# Shaping an antibody interface against a CsbD-like protein

The target is a CsbD-like domain-containing protein from Pseudomonadota.

Target sequence: MSINKNQVKGRAEEAQGKVKEVVGKVAGDKSLEVKGNIQKNVGAVQASVGDAEADIKKSVKTPYRQQQR

Starting antibody Fv, with heavy (HC) and light (LC) chains each numbered sequentially: VH: QVQLEQSGAEVKKPGSSVKVSCKASGPLDAIQAFSWVRQAPGQGLEWMGRIFPVVDVTNYAQKFQGRVTFTADKSTATSYMELRSLKSEDTAVYYCARGEVIGLVEVLDVWGLGTTVTVSS VL: DIVMTQSPLSLPVIPGEPASISCRSSQSLVNSNGNTGLDWYLQKPGQSPQLLIYLVSNRDSGVPDRFSGSGSGTDFTLTISRVEAEDVGVYYCLQTVNGKSLTFGGGTKLEIK

Structure prediction before any mutation:
């Protein structure tokens, strides 16, 4: 399992945003709902960047060898 | 199975405050709430408000706004309800209930045994 | 606030007979997500309230299937197909669609004749 800072932060922010959005809906708090939705979506984008970085790292055989060439 | 344990009965004088505790037997999920509901003698149920401890969100029913404070300690899975400036009409049984989020609404699925608060001069 | 009106206030029944309890709301209990926030509770004598039915018609775990809920919009019914002695107590409906102010009905006392 390959995990990087963008995957960790992105997943955490996405999860927290989902919770805030749900609580906002339950409590009738539109401000919290909107803030949660935004945080969820920003976190999902950050996680997608982290996923792409991890995929690139997996497809590169040896990063150090590439640098030494 | 979650259980809610409430603090013991209280006898208070008018003008004082009371703080009732409610401890859940298991860890809090992120979207679970503690709701507080009271029942005056011979009367129905009255919702006072709730707290979502993990996200630290509180909502108070208008009638109690300014007189009640909900707090929670996540490490002990305990919520507290403090009602200030007590009057004789605050004599009631105070229940805590777990608010489980189902279908994007709050469902009060587990209840404490209640805490009797008597306010007398 | 959403006003919840229960009827009857008192409901004497003969064991083995059916019973129905009505709950009406001052406005629709369907939220913007299509969920209907109407629950039923029973408070047996000397006990805490306990959940019976959530979201109109879903029985909570351990609730006998003789209890059923129905309705939509503003009109809701709790039905007990065969009343048993253990069913005595006060029944409350609760609306949860207005998350800023949850409101209970006034209660219906079910008694054995």
């Amino acid at each position: 399992m390959s995990i990087n800072k963008n995957q960790v932060k992105g997943r955490a922010e996405e999860a927290q945003g989902k919770v805030k959005e749900v609580v906002g809906k339950v409590a009738g708090d539109k401000s919290l709902e909107v803030k949660g939705n935004i945080q969820k979506n920003v976190g999902a984008v950050q996680a997608s960047v982290g996923d792409a970085e991890a995929d690139i790292k997996k497809s590169v055989k040896t990063p150090y060898r590439q640098q030494q060439r | 199975q979650v259980q809610l344990e409430q603090s013991g009965a209280e006898v208070k004088k008018p003008g004082s405050s009371v703080k009732v505790s409610c401890k859940a037997s298991g860890p809090l999920d992120a979207i679970q709430a503690f709701s507080w509901v009271r029942q005056a003698p011979g009367q129905g149920l009255e919702w006072m408000g709730r707290i979502f401890p993990v996200v630290d969100v509180t909502n108070y029913a208008q009638k109690f706004q300014g007189r009640v404070t909900f707090t929670a300690d996540k490490s002990t899975a305990t919520s507290y309800m403090e009602l200030r400036s007590l009057k004789s009409e605050d004599t009631a049984v105070y229940y805590c209930a777990r608010g489980e989020v189902i279908g994007l609404v709050e469902v009060l699925d587990v209840w404490g045994l209640g805490t009797t608060v008597t306010v007398s001069s | 606030d959403i006003v919840m009106t229960q009827s009857p206030l008192s409901l004497p029944v003969i064991p083995g007979e059916p019973a129905s309890i009505s709950c009406r709301s001052s406005q629709s209990l369907v939220n913007s997500n299509g969920n209907t926030g109407l629950d039923w509770y029973l408070q047996k004598p000397g006990q805490s309230p306990q959940l019976l039915i959530y979201l109109v018609s879903n029985r909570d775990s351990g609730v006998p299937d003789r209890f059923s809920g129905s309705g939509s919009g503003t009109d809701f019914t709790l039905t007990i197909s065969r009343v048993e002695a253990e069913d005595v107590g006060v029944y409350y409906c609760l609306q949860t669609v207005n998350g800023k102010s949850l409101t209970f009905g006034g209660g219906t006392k079910l008694e054995i004749k």

All structures and effects on binding described here are computer predictions, not measurements.

## The light chain and the target's loop

What happens if we change HC alanine 30 to proline, LC aspartate 60 to alanine and LC lysine 100 to arginine? Predicted binding is improved, and this design becomes the current lead. LC Lys100 rested against Gly28 in a target loop, whereas the arginine, in CDR-L3, hydrogen-bonds to that glycine's backbone. Arginine's several donor groups suit an exposed backbone, so this may explain the gain, though the three changes are not tested separately. HC Pro30 touches target Val19 as alanine did, and LC position 60 makes no lasting contact either way.

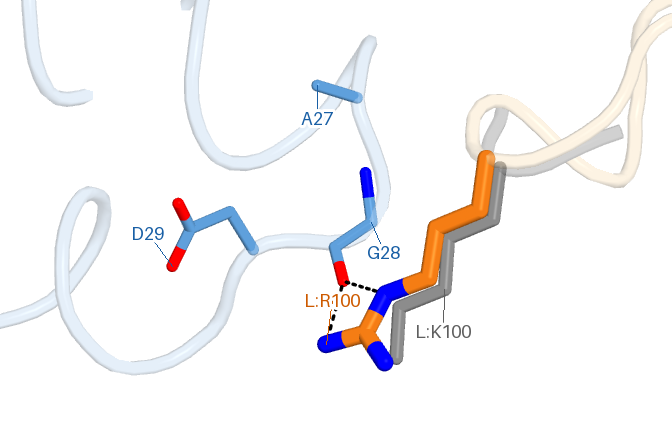
LC lysine 100 to arginine beside target Ala27, Gly28 and Asp29, with the old side chain gray, the new one orange and target residues blue. Only one of the repeated predictions is pictured each time, with dashes for its possible hydrogen bonds; the discussion ignores those that don't recur across predictions.

How does the lead respond to HC asparagine 59 to isoleucine, HC valine 105 to leucine, LC glycine 99 to methionine and LC arginine 100 to methionine? Predicted binding is sharply reduced, and the model cannot place the antibody reliably. Methionine cannot donate the arginine's hydrogen bond to target Gly28. The other three positions only grazed target Val26 or Ala27, but that need not mean they have room for bulkier groups.

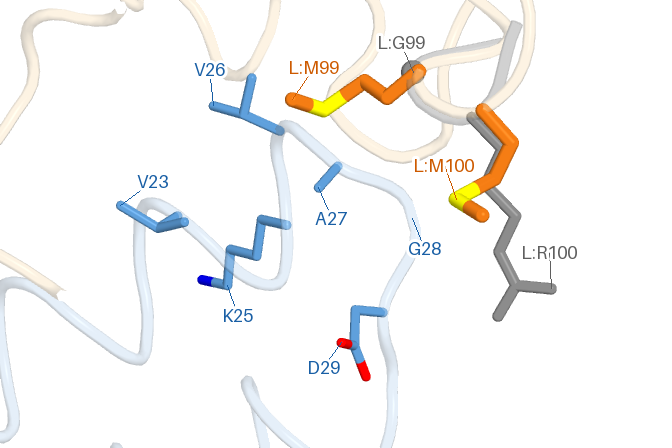
LC arginine 100 and glycine 99, each to methionine, overlaid on the earlier pose near target Val26, Ala27 and Gly28.

## The heavy chain and the target's helical face

What about HC phenylalanine 52 to leucine, valine 55 to arginine, asparagine 59 to histidine and valine 101 to threonine? The set is predicted to be very harmful and yields no dependable complex. In the lead, HC Phe52, Val55 and Val101 together cover target Val19, Val23 and Val26. Spaced three or four residues apart, these valines form a nonpolar stripe along a helix, probably a poor partner for an added charge and hydroxyl group.

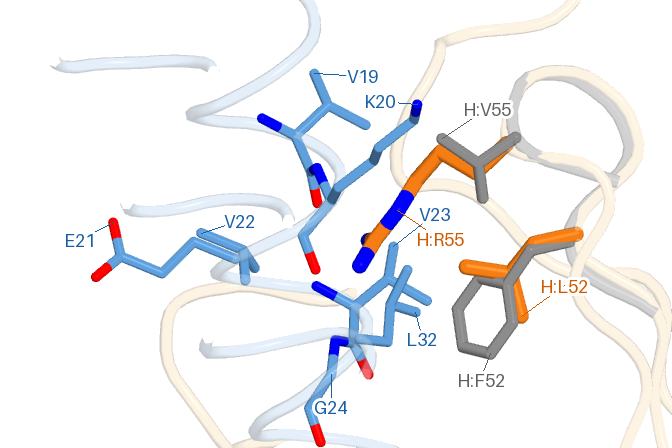
HC valine 55 to arginine and phenylalanine 52 to leucine, overlaid on the earlier pose near target Val19, Lys20 and Val23.

Next, what follows from HC phenylalanine 52 to valine, HC valine 55 to isoleucine, HC leucine 104 to tyrosine and LC arginine 100 to tryptophan? They are expected to reduce affinity greatly, and the binding arrangement becomes uncertain. Valine has less reach than the HC Phe52 ring that lay on target Val23 and Val26. The lead's contacts from HC Leu104 to target Lys25 and from LC Arg100 to target Gly28 are also at stake. Hydrophobic character alone appears insufficient.

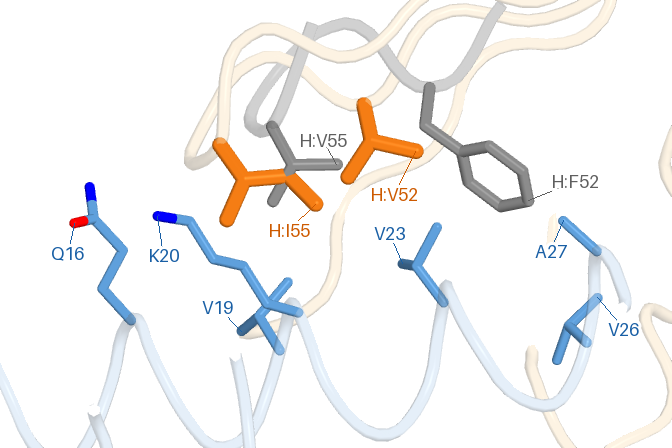
HC valine 55 to isoleucine and phenylalanine 52 to valine, with target Val19, Val23 and Val26.

What do HC isoleucine 31 to leucine, valine 54 to histidine, valine 57 to phenylalanine and glutamate 100 to arginine do? Together they are predicted to strengthen binding, and all four carry forward into the new current lead. In CDR-H2, HC Val54 had no lasting contact, but histidine hydrogen-bonds to target Gln16 and leans on Val19. HC Phe57 keeps valine's contacts with target Val23 and Leu32 and extends to Ala27 and Asp29.

HC Leu31 still meets target Val19 and Val22, HC position 100 remains out of steady contact, and LC Arg100 now also nestles against target Gly28. The polar bond at one end of the stripe and the broad ring at the other are plausible sources of the gain, though neither is isolated.

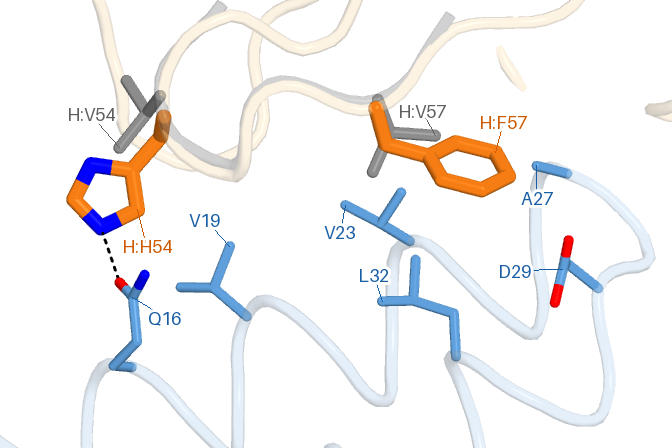
HC valine 57 to phenylalanine and valine 54 to histidine, with target Gln16, Val19, Val23, Ala27, Asp29 and Leu32.

How does this lead fare with HC leucine 31 to tryptophan, valine 55 to leucine, valine 101 to isoleucine and valine 105 to glycine? The combination is computed to be strongly unfavorable. Yet HC Trp31 adds target Lys18 to its partners, HC Ile101 adds Val22 alongside Val26, and HC Leu55 retains Val19, Lys20 and Val23. Only HC position 105 loses its faint touch on target Val26. These contacts do not explain the drop, although crowding or a looser CDR-H3 might.

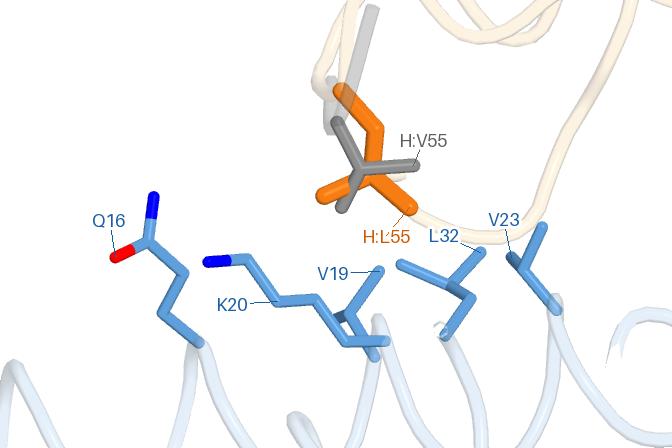
HC valine 55 to leucine beside target Val19, Lys20 and Val23.

Suppose we change HC proline 30 to glutamate, HC histidine 54 to glutamate, HC leucine 104 to isoleucine and LC arginine 100 to tyrosine? Predicted binding is reduced, and the antibody shifts to another site. Neither glutamate engages the target, so these positions give up target Val19 and the Gln16 bond. HC Ile104 now meets target Ala44, Val45 and Ser48, while LC Tyr100 meets Ala52, Glu53 and Ile56. Replacing the hydrogen-bonding residues at both ends may have loosened the original arrangement.

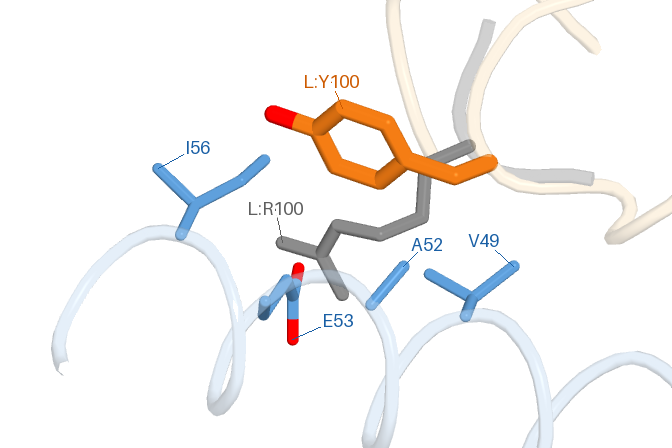
LC arginine 100 to tyrosine near target Ala52, Glu53 and Ile56, with the old binder overlaid on the new pose.

What comes of HC proline 30 to phenylalanine, leucine 31 to glutamine, phenylalanine 52 to leucine and valine 55 to leucine? They are predicted to weaken binding substantially. All four positions leave the valine stripe as the antibody relocates. HC Phe30 lies on target Gln39, HC Gln31 on Ile38, and HC Leu52 just brushes Val42. HC Leu55 meets target Glu13 and Val42, with a backbone hydrogen bond to Gln46. Reshaping so much of the surface facing the stripe probably spoils its fit.

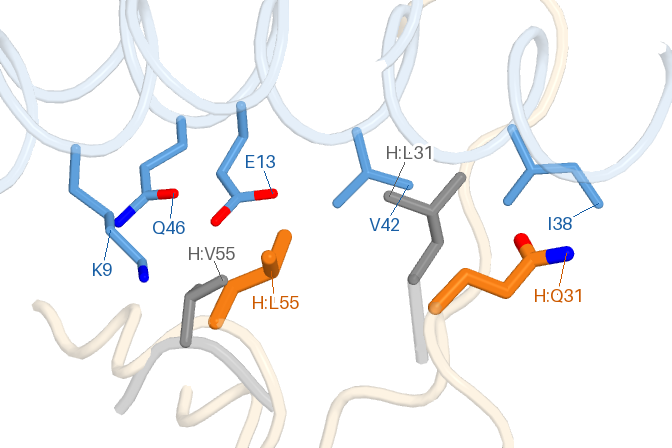
HC valine 55 to leucine and leucine 31 to glutamine near target Glu13, Ile38, Val42 and Gln46, with the old binder overlaid on the new pose.

## CDR-H2 and the neighboring loops

What if we change HC phenylalanine 52 to leucine, phenylalanine 57 to arginine and leucine 104 to tyrosine? This step is expected to reduce affinity. HC Arg57 forms a salt bridge with target Asp29 and keeps Leu32, but loses Val23 and Ala27 and approaches the like-charged Lys35. HC Leu52 still touches target Val23, and HC Tyr104 adds Val22 to Lys25. Meanwhile HC His54 and Val55 slip off target Val19, the latter gaining Leu32. The salt bridge seems not to repay the lost packing and nearby repulsion.

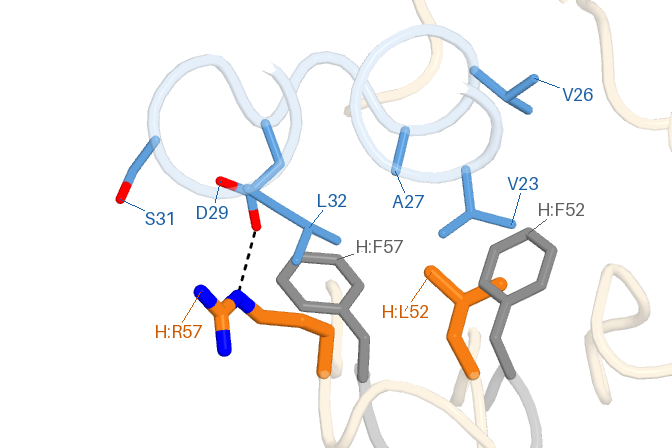
HC phenylalanine 57 to arginine and phenylalanine 52 to leucine, with target Val23, Ala27, Asp29 and Leu32.

What is the effect of HC aspartate 29 to leucine, isoleucine 102 to valine and leucine 108 to methionine? They are predicted to be harmless, with binding about the same, and the current lead is kept. These CDR-H1 and CDR-H3 positions have no persistent target contact before or after, which probably explains their tolerance.

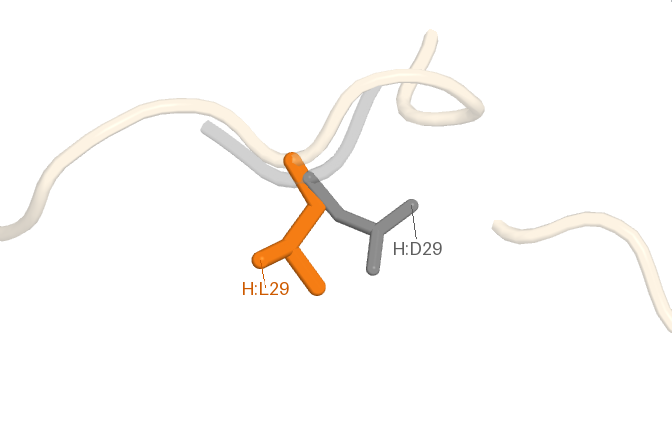
HC aspartate 29 to leucine, with no target residue close enough to draw.

Where do HC leucine 31 to asparagine, HC phenylalanine 52 to tryptophan, HC leucine 104 to lysine and LC glycine 99 to tyrosine take us? Predicted binding falls steeply, with no trustworthy pose. Asparagine is a polar replacement for the leucine on target Val19 and Val22, and lysine could bring a positive charge next to target Lys25. The larger rings might also crowd target Val23, Val26 and Ala27.

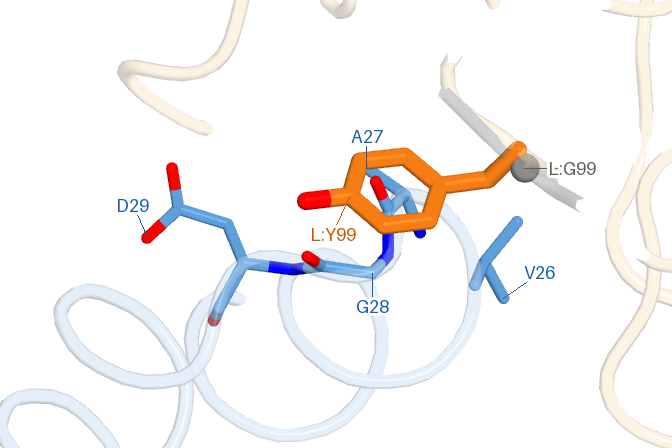
LC glycine 99 to tyrosine, overlaid on the earlier pose near target Val26, Ala27 and Gly28.

And HC leucine 31 to isoleucine, HC phenylalanine 57 to leucine, HC asparagine 59 to leucine and LC glycine 99 to glutamine? These are computed to be highly unfavorable, leaving the antibody's placement unresolved. Isoleucine at HC position 31 already contacted the target in earlier designs, so suspicion falls more on the other changes. All three lie by target Ala27, where the ring is removed and two lightly touching residues are altered.

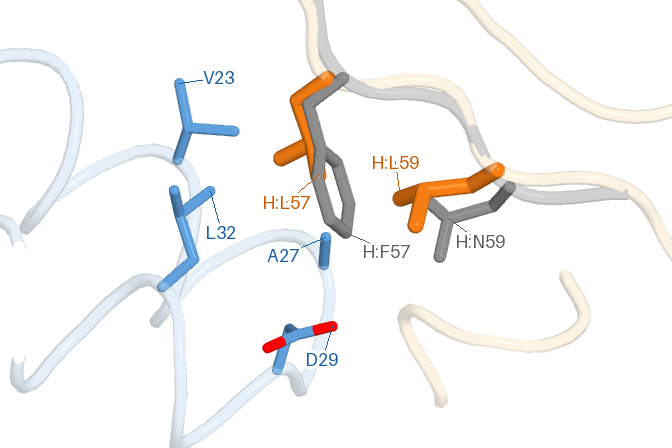
HC phenylalanine 57 and asparagine 59, each to leucine, overlaid on the earlier pose near target Val23, Ala27 and Leu32.

What results from HC phenylalanine 52 to valine, phenylalanine 57 to glutamate, leucine 104 to isoleucine and valine 105 to isoleucine? A large loss of affinity is expected, and no convincing complex emerges. Both rings that met target Val23 are gone, and glutamate could repel target Asp29. The subtler changes beside target Lys25 and Val26 cannot be judged separately.

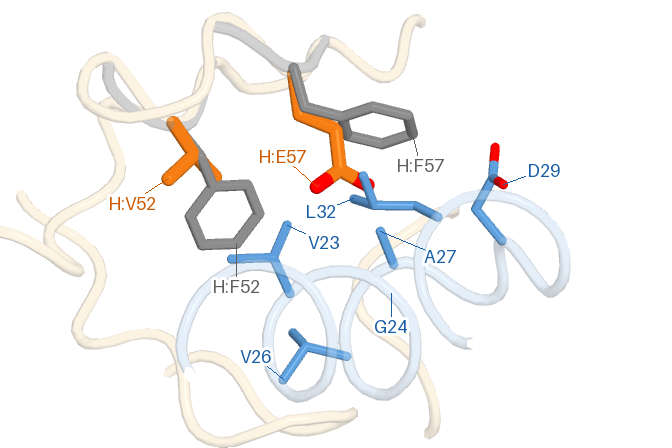
HC phenylalanine 57 to glutamate and phenylalanine 52 to valine, overlaid on the earlier pose near target Val23, Asp29 and Leu32.

How about HC phenylalanine 52 to valine, HC phenylalanine 57 to leucine, HC glutamate 106 to arginine and LC glycine 99 to aspartate? Predicted binding is again much reduced, and the model settles on no reliable arrangement. Smaller side chains probably cover target Val23 less well. HC position 106 and LC position 99 both skimmed target Val26, which offers no charged partner for either new residue.

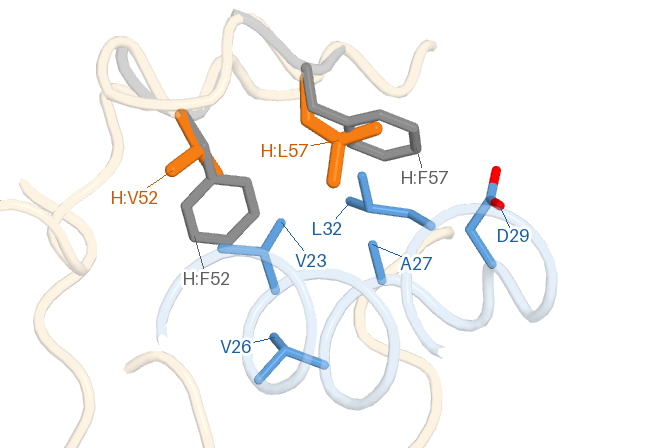
HC phenylalanine 57 to leucine and phenylalanine 52 to valine, overlaid on the earlier pose near target Val23, Val26 and Ala27.

What should we expect from HC leucine 31 to isoleucine, HC phenylalanine 57 to alanine, HC asparagine 59 to aspartate and LC arginine 100 to tyrosine? They are predicted to weaken binding greatly. The antibody moves, putting HC Ile31 on target Asn41 and Val45, and HC Ala57 and Asp59 on Ile38. HC Asp59 also forms a salt bridge with target Lys35, while LC Tyr100 has no stable partner. Losing both the ring and the Gly28 bond plausibly releases the target's loop.

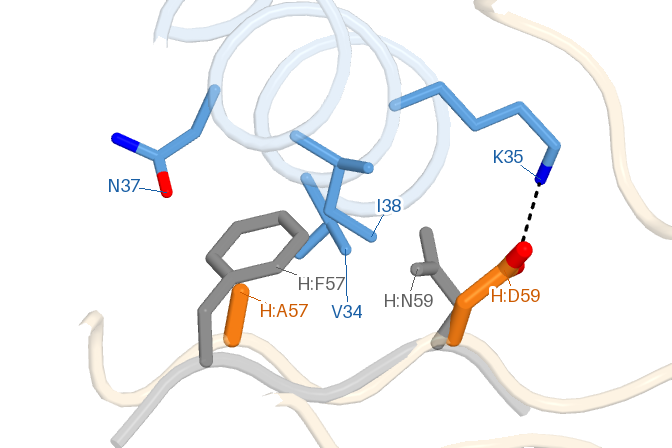
HC phenylalanine 57 to alanine and asparagine 59 to aspartate near target Lys35 and Ile38, with the old binder overlaid on the new pose.

What happens with HC proline 30 to leucine, phenylalanine 57 to isoleucine, asparagine 59 to tyrosine and valine 101 to proline? The set is predicted to be harmful. HC Tyr59 lies against target Ala27 and Asp29 and hydrogen-bonds to the aspartate. LC Arg100 trades its packing on target Gly28 for a salt bridge to Asp29 and a backbone-to-backbone bond with Ala27.

HC Leu30 keeps target Val19, but HC His54 loses it, HC Ile57 retains only Leu32, and HC Pro101 scarcely reaches Val26. The polar gains at the loop apparently fail to offset thinner coverage of the helix.

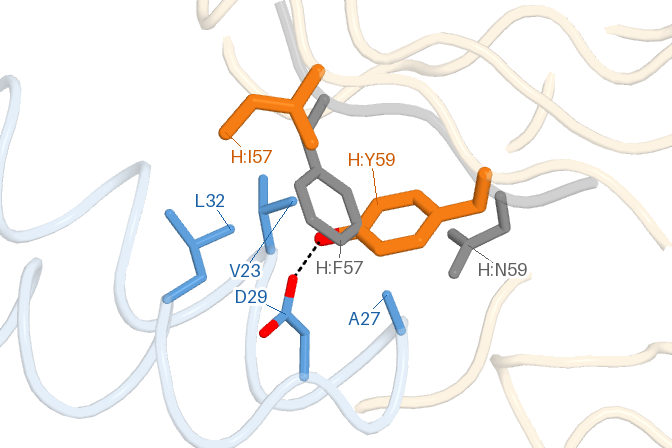
HC phenylalanine 57 to isoleucine and asparagine 59 to tyrosine, with target Val23, Ala27, Asp29 and Leu32.

How do HC proline 30 to lysine, HC phenylalanine 57 to histidine, HC valine 101 to asparagine and LC glycine 99 to lysine perform? They are computed to be very unfavorable. HC His57 hydrogen-bonds to target Asp29 and keeps Leu32, but gives up Val23 and Ala27. HC Lys30 and Asn101 still touch target Val19 and Val26, and LC Lys99 presses on Val26, Ala27 and Gly28. HC Phe52 gains target Val26 and Ala27, while LC Arg100 loses its packing on Gly28. Contacts remain plentiful, but burying polar groups against nonpolar ones probably carries a cost.

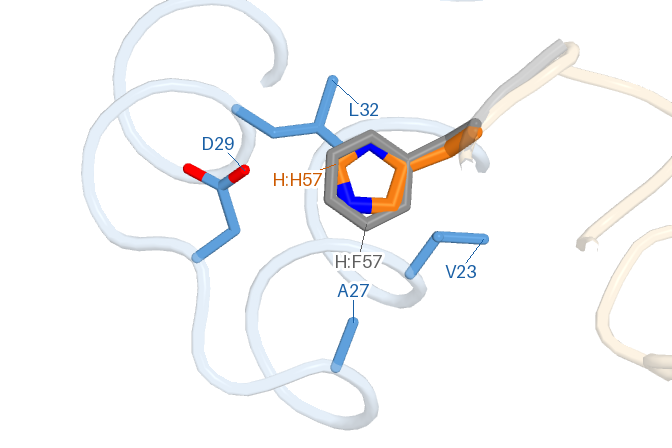
HC phenylalanine 57 to histidine beside target Val23, Ala27, Asp29 and Leu32.

What do we get from HC phenylalanine 52 to leucine, HC histidine 54 to alanine, HC phenylalanine 57 to valine and LC glycine 99 to tyrosine? Affinity is expected to drop markedly, and the complex can no longer be modelled with confidence. Alanine cannot form the side-chain bond to target Gln16, both rings over target Val23 disappear, and tyrosine may crowd target Val26 and Ala27.

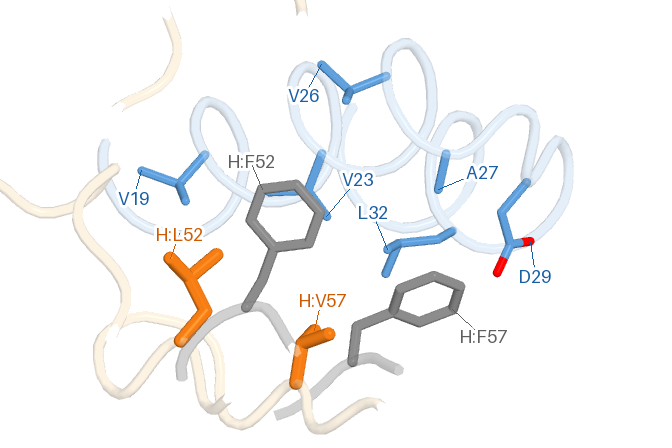
HC phenylalanine 57 to valine and phenylalanine 52 to leucine, with target Val19, Val23, Ala27 and Leu32.

## The interface as a whole

The best design is the lead from the fifth step. It carries HC Pro30, Leu31, His54, Phe57 and Arg100, with LC Ala60 and Arg100. Its predicted binding is far better than the starting antibody's, although confidence in the modelled interface is only moderate.

Its sequence is: VH: QVQLEQSGAEVKKPGSSVKVSCKASGPLDPLQAFSWVRQAPGQGLEWMGRIFPHVDFTNYAQKFQGRVTFTADKSTATSYMELRSLKSEDTAVYYCARGRVIGLVEVLDVWGLGTTVTVSS VL: DIVMTQSPLSLPVIPGEPASISCRSSQSLVNSNGNTGLDWYLQKPGQSPQLLIYLVSNRASGVPDRFSGSGSGTDFTLTISRVEAEDVGVYYCLQTVNGRSLTFGGGTKLEIK

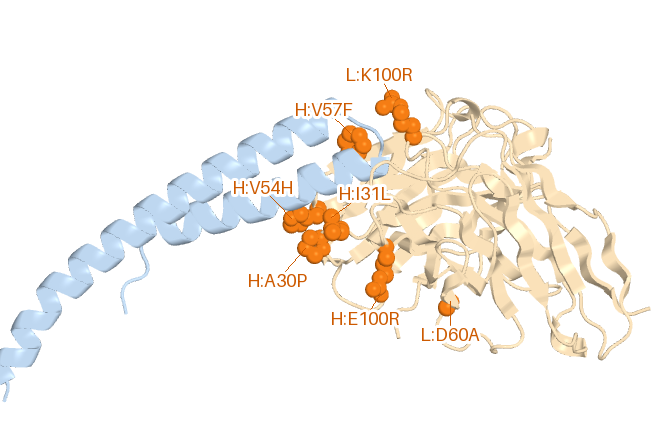
The whole final complex, with the target pale blue, the binder pale orange and side chains that differ from the start as orange spheres.

The predictions favor close nonpolar coverage of target Val19, Val22, Val23 and Val26. Proline at HC position 30, leucine at 31, phenylalanine at 52 and compact valines at 55 and 101 supply it, with HC Leu104 against target Lys25. A phenylalanine at HC position 57 spans from target Val23 to Ala27, Asp29 and Leu32. Hydrogen bonds are favored at the edges, from HC His54 to target Gln16 and from LC Arg100 to the backbone of target Gly28.

Because the changes come in groups, these preferences are inferred for each position. The predictions argue against replacing either phenylalanine, enlarging HC Val55 or LC Gly99, placing polar side chains over the target's valines, or giving up helix packing to gain a bond with target Asp29.